# A helical minibinder for molybdenum cofactor cytidylyltransferase

Target, from Bacillota: MITGIIMASGFSKRMGKDKLLMEIDGVKMLERVIRSCTQSILDRVILVYRKEEVRRIGEKYDIQTIYNPNAHLGQSESMKLGIRASLDSQAYMFLVGDQPFINSKLINRLIEEYKKGEYSIIIPCYNGRNGTPTIFSSRHRDELLKVEGDKGGRDIIKANIASVKKVYIEDERIGFDLDVLEDFTKQLF

Starting binder, 63 residues: SREELIAALKAEAERQGREADQFEQYIADNDFSSPTKHENLKRASEMNARLHAVQVKLREAEQ

The site is built largely from target loops. The binder's first helix brings acidic side chains to target Lys13, Arg50 and Lys51. Its second helix runs from target His72 and Phe11, past the strand residues Tyr67 and Tyr49, to Glu52 and Arg55.

Nothing here has been measured: structures and effects on binding alike are computed. Every replacement is made in the binder, and each design is compared with the working design, the best one so far.

## The charged patch and the Phe11–His72 surface

Design 1 combines Ala20Pro, Glu24Asp, Leu41Gln and Ala49Val. Ala20 has no steady contact, Glu24 forms salt bridges with target Arg50 and Lys51, Leu41 lies against target Phe11 and His72, and Ala49 makes a backbone hydrogen bond to target Tyr67. Predicted affinity falls sharply, and no reliable binding mode emerges. Proline may disrupt the first helix, while glutamine puts a polar group against aromatic rings.

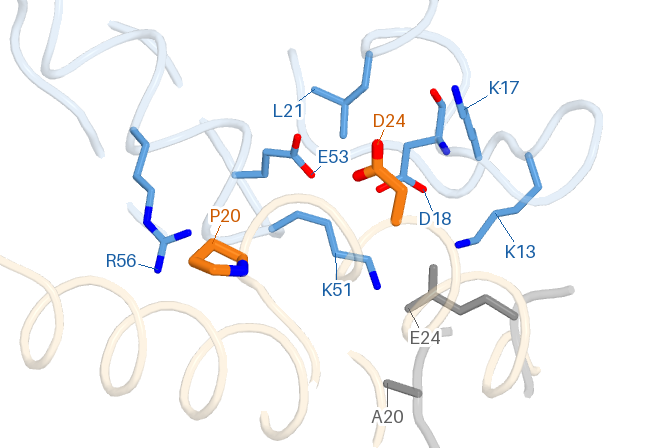
Glu24Asp and Ala20Pro overlaid on the working design's pose near target Lys13, Asp18 and Lys51, with old side chains gray, new ones orange and target residues blue. In every panel, a dashed line is a polar contact in that particular model; a bond that most other predictions lack is treated as absent in the text.

Design 2 carries Gln25Arg, Leu41Pro, Lys42His and Ala44Gln. Gln25 grazes target Lys13 and Gly16, while the other three together cover target Phe11 and His72. The design ranks far lower and cannot be placed with confidence. Proline, lacking a backbone amide hydrogen, plausibly distorts the second helix where it meets these rings.

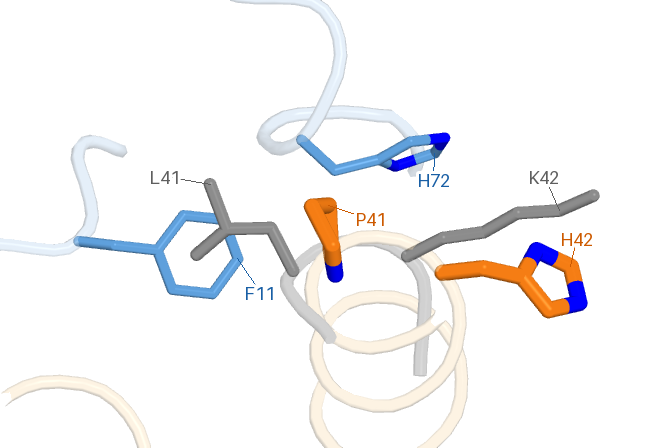
Leu41Pro and Lys42His overlaid on the working design's pose beside target Phe11 and His72.

Design 3 introduces Glu24Ser, Lys42Arg, Ser45Glu and Asn48Ser. Glu24 pairs with the target's basic patch, Lys42 rests on target His72, Ser45 hydrogen-bonds to that histidine, and Asn48 meets target Arg50 and Tyr67. The set is predicted to impair binding severely, leaving the pose uncertain. Serine cannot replace the charge of Glu24, and glutamate may be too long for position 45.

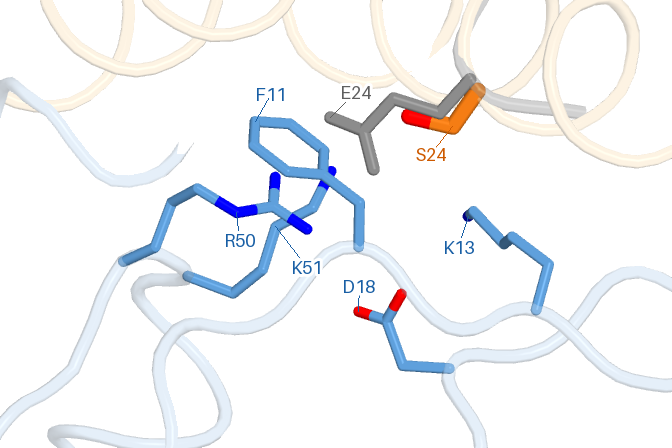
Glu24Ser overlaid on the working design's pose near target Phe11, Lys13, Arg50 and Lys51.

Design 4 makes Glu24Asp, Leu41Ala, Lys42Pro and Gln55Asn. Glu24 faces the basic patch, Leu41 and Lys42 share target His72, and Gln55 touches target Glu52. It comes out behind in the prediction. Asp24 keeps the salt bridges, and Pro42 and Asn55 keep their partners, but Ala41 no longer reaches target Phe11. Binder His52 also loses target Tyr49, although Gln25 settles against target Lys13. Thinner packing on the aromatic rings is a likely cost.

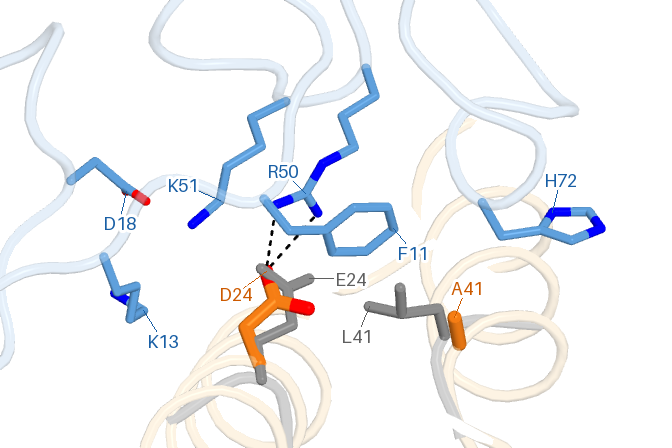
Glu24Asp and Leu41Ala with target Phe11, Lys13, Arg50, Lys51 and His72.

## Along the second helix, from the tyrosines to the His72 loop

Design 5 pairs Lys42Thr with His52Val, altering the residues that lie on target His72 and on target Tyr49 and Tyr67, respectively. The pair is predicted to be strongly deleterious, with no dependable pose. Both newcomers are beta-branched, which helices disfavor, and valine probably cannot reproduce a flat ring's fit against the tyrosines.

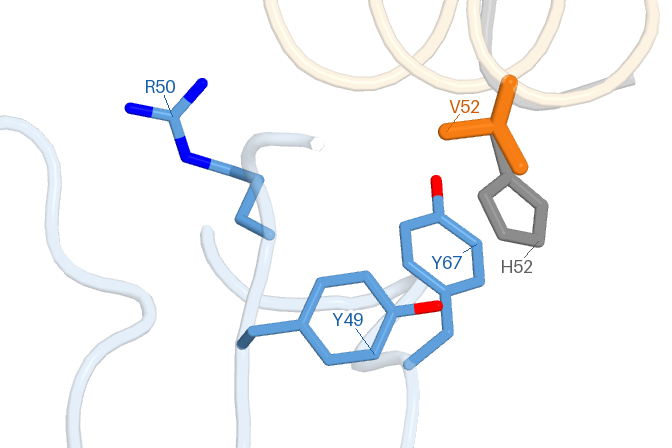
His52Val with target Tyr49, Arg50 and Tyr67.

Design 6 contains Ala20Leu, His38Phe, Ser45Asp and Arg59Tyr. Ala20 has no steady partner, His38 skims target His72 and Leu73, Ser45 hydrogen-bonds to target His72, and Arg59 forms a salt bridge with target Glu52. The combination is predicted to be neutral and is not kept. Phe38 sits against target His72 and Leu73, while Asp45 nestles into the same loop, preserving hydrogen bonds and pairing with target Arg50. Losses may offset these gains: the Glu52 salt bridge goes, as do the contacts of Glu24 with target Phe11 and Asn48 with target Tyr67.

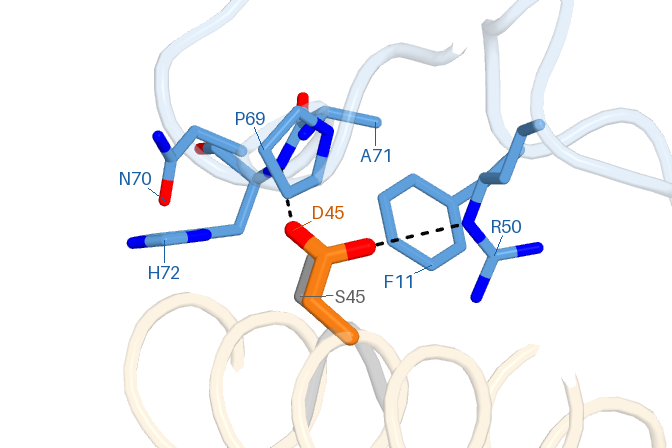
Ser45Asp with target Phe11, Arg50 and the loop from Pro69 to His72.

## The charged flanks and the aromatic center

Design 7 brings Ala20Val, Asp21Trp, Leu41Met and Asn48Ser. Beside the unengaged Ala20, Asp21 pairs with target Lys51; Leu41 spans target Phe11 and His72, and Asn48 meets target Arg50 and Tyr67. Predicted affinity falls steeply, and the binder finds no clear placement. Trading a salt bridge for a bulky indole may contribute.

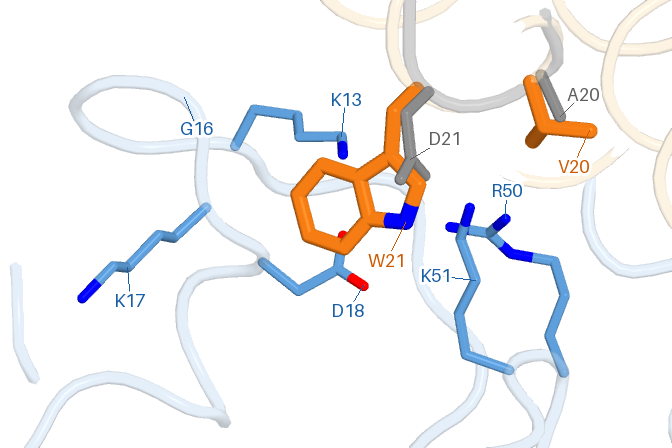
Asp21Trp and Ala20Val overlaid on the working design's pose near target Lys13, Asp18, Arg50 and Lys51.

Design 8 combines Ala20Ile, Leu41Ile, Lys42Arg and Arg59Glu. Ala20 lacks a partner, Leu41 and Lys42 contact target His72, and Arg59 lies by target Glu52 and Arg55. It ranks far lower, without a trustworthy pose. Glu59 could repel target Glu52, and isoleucine may fit the rings less well than leucine.

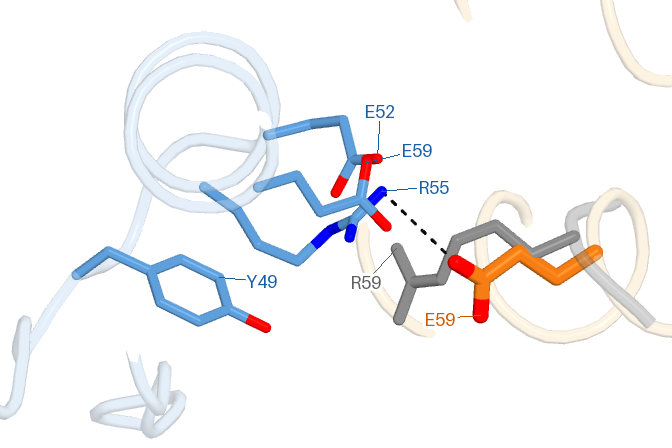
Arg59Glu with target Tyr49, Glu52, Arg55 and Glu59.

Design 9 makes Lys42Met and Ala44Leu, at positions touching target His72 and Phe11, respectively. They are predicted to impair binding. Both new side chains retain those partners, but Ser45 loses its hydrogen bond to the backbone of target His72. Extra bulk at position 44 may nudge the helix away from the loop.

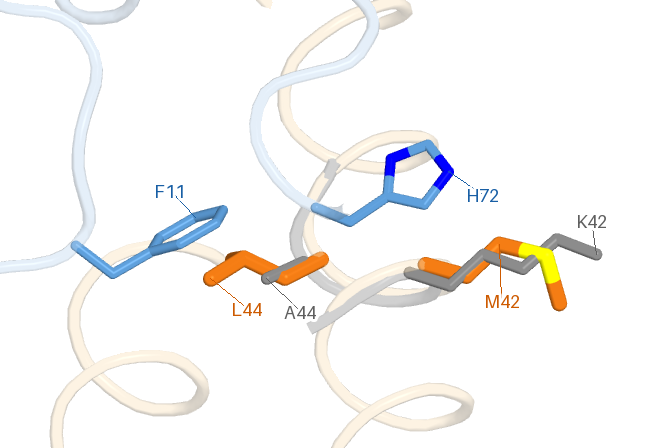
Ala44Leu and Lys42Met with target Phe11 and His72.

Design 10 carries Gln25Asn, Leu41Val, Lys42Leu and His52Glu. Gln25 brushes target Lys13 and Gly16, Leu41 and Lys42 cover the target's Phe11–His72 surface, and His52 lies on its tyrosines. The design comes out far behind in the prediction, its contacts unresolved. Valine's shorter reach and the loss of the histidine ring could weaken both aromatic patches.

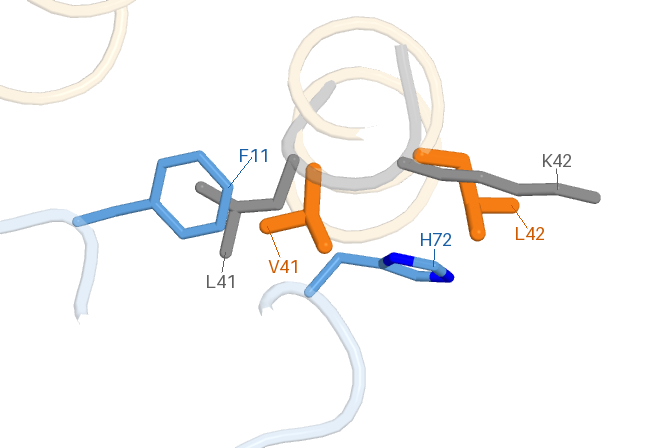
Leu41Val and Lys42Leu overlaid on the working design's pose beside target Phe11 and His72.

## The basic patch and the tyrosine pair

Design 11 joins Glu24Met to His52Ile. Glu24 pairs with target Arg50 and Lys51, and His52 contacts target Tyr49 and Tyr67. Predicted affinity falls a long way, and no convincing complex forms. Hydrophobic side chains apparently cannot stand in for the charge, the ring, or both.

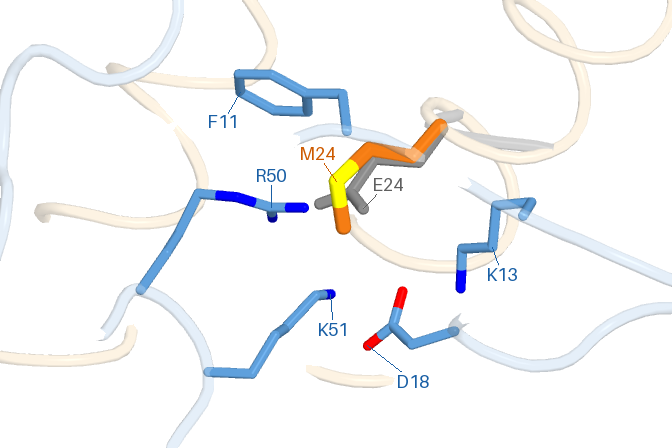
Glu24Met overlaid on the working design's pose near target Phe11, Lys13, Arg50 and Lys51.

Design 12 introduces Asp21Glu, Lys42Ser, His52Trp and Arg59Tyr. The original residues engage target Lys51, His72, the tyrosine pair and Glu52, in that order. The set is predicted to be highly deleterious, and the pose is unreliable. Tryptophan may be too large here, though no contacts are available to confirm it. The starting binder remains the working design.

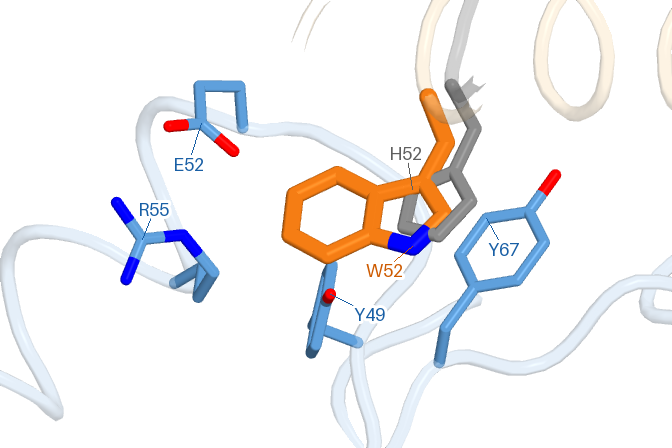
His52Trp overlaid on the working design's pose near target Tyr49, Glu52, Arg55 and Tyr67.

## Arg50 and the stretch from Tyr67 to Leu73

Design 13 pairs His38Phe with Gln55His. His38 only skims target His72 and Leu73, and Gln55 rests on target Glu52. Predicted affinity rises, and this becomes the working design. Phe38 now lies firmly against His72 and Leu73, while His55 keeps the Glu52 contact. Added hydrophobic packing is the likelier explanation, but neither replacement is tested alone, and Phe38 also appears in the neutral design 6.

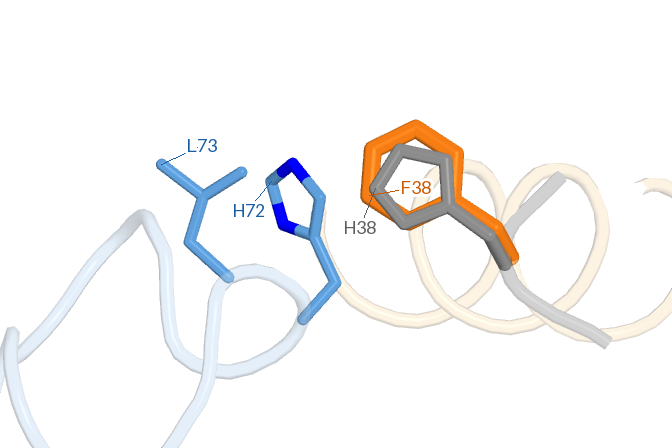
His38Phe with target His72 and Leu73.

Design 14 makes Ala20Leu, Ala28Asp, Asn48Asp and Ala49Val. In the working design, Ala20 has no steady contact, Ala28 grazes target Lys13, Asn48 only brushes target Arg50, Lys51 and Tyr67, and Ala49 makes a backbone hydrogen bond to Tyr67. The set is predicted to be beneficial, and all four replacements are carried forward. Asp48 forms a salt bridge with target Arg50 and hydrogen-bonds to Tyr67, while Val49 keeps its backbone bond and reaches target Pro69. Leu20 and Asp28 stay peripheral. The gains probably outweigh the lost links from Glu24 to target Lys51 and from Gln25 to target Gly16. Val49 also occurs in design 1, so any benefit depends on its companions.

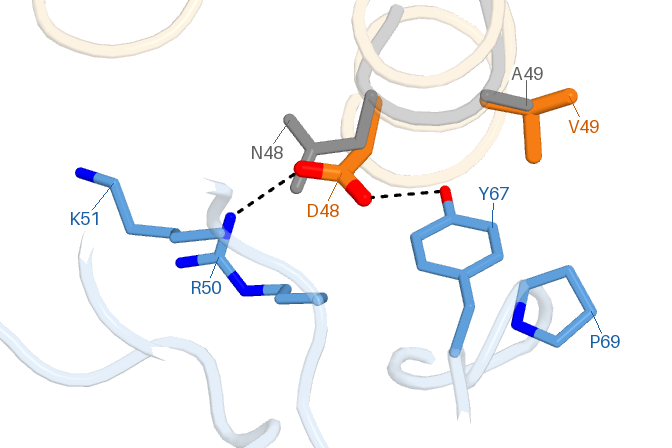
Asn48Asp and Ala49Val with target Arg50, Lys51, Tyr67 and Pro69.

Design 15 combines Ser45Phe and His52Tyr. Ser45 hydrogen-bonds to target His72, and His52 lies against target Tyr49 and Tyr67. It ranks far lower, has no credible pose and is not kept. Phenylalanine cannot make serine's side-chain hydrogen bonds and probably crowds the loop, though the larger ring at position 52 may also hurt.

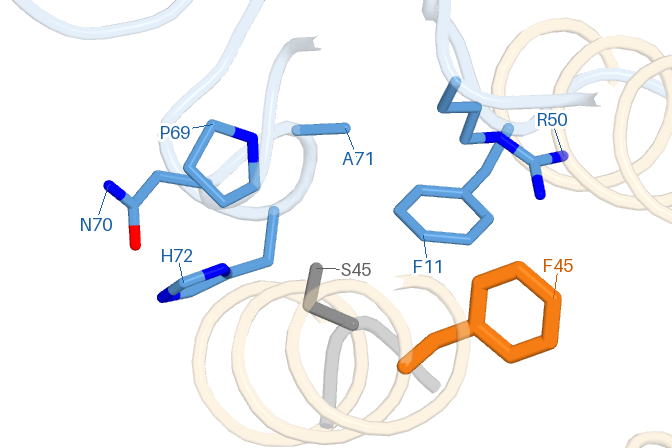
Ser45Phe overlaid on the working design's pose near target Phe11, Arg50 and Pro69 to His72.

## The whole interface

Design 14 is the best overall, ranking far above the start with a confidently predicted interface. It carries Ala20Leu, Ala28Asp, His38Phe, Asn48Asp, Ala49Val and Gln55His.

Final binder: SREELIAALKAEAERQGRELDQFEQYIDDNDFSSPTKFENLKRASEMDVRLHAVHVKLREAEQ

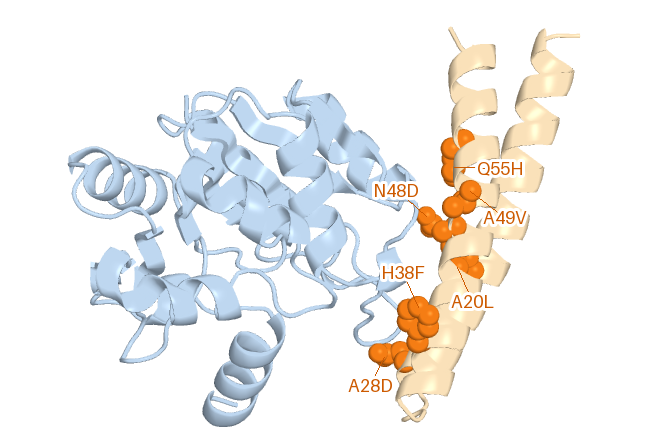
The final complex, with the target pale blue, the binder pale orange and side chains that differ from the start as orange spheres.

The predictions favor acidic binder residues at positions 21, 24 and 48, facing target Lys13, Arg50 and Lys51. They favor close hydrophobic packing from the second helix: Phe38 on target His72 and Leu73, Leu41 and a small Ala44 on target Phe11, and Val49 on target Pro69. Position 45 suits a short hydrogen-bonding side chain, serine or perhaps aspartate. Lys42 on target His72, His52 on the target tyrosines and Arg59 opposite target Glu52 appear worth preserving.

The predictions disfavor designs with proline in either helix, uncharged residues at binder positions 21 or 24, bulk at 44 or 45, or any tested replacement of Leu41, Lys42 or His52. Because every design changes several residues, each of these preferences is an inference from combinations.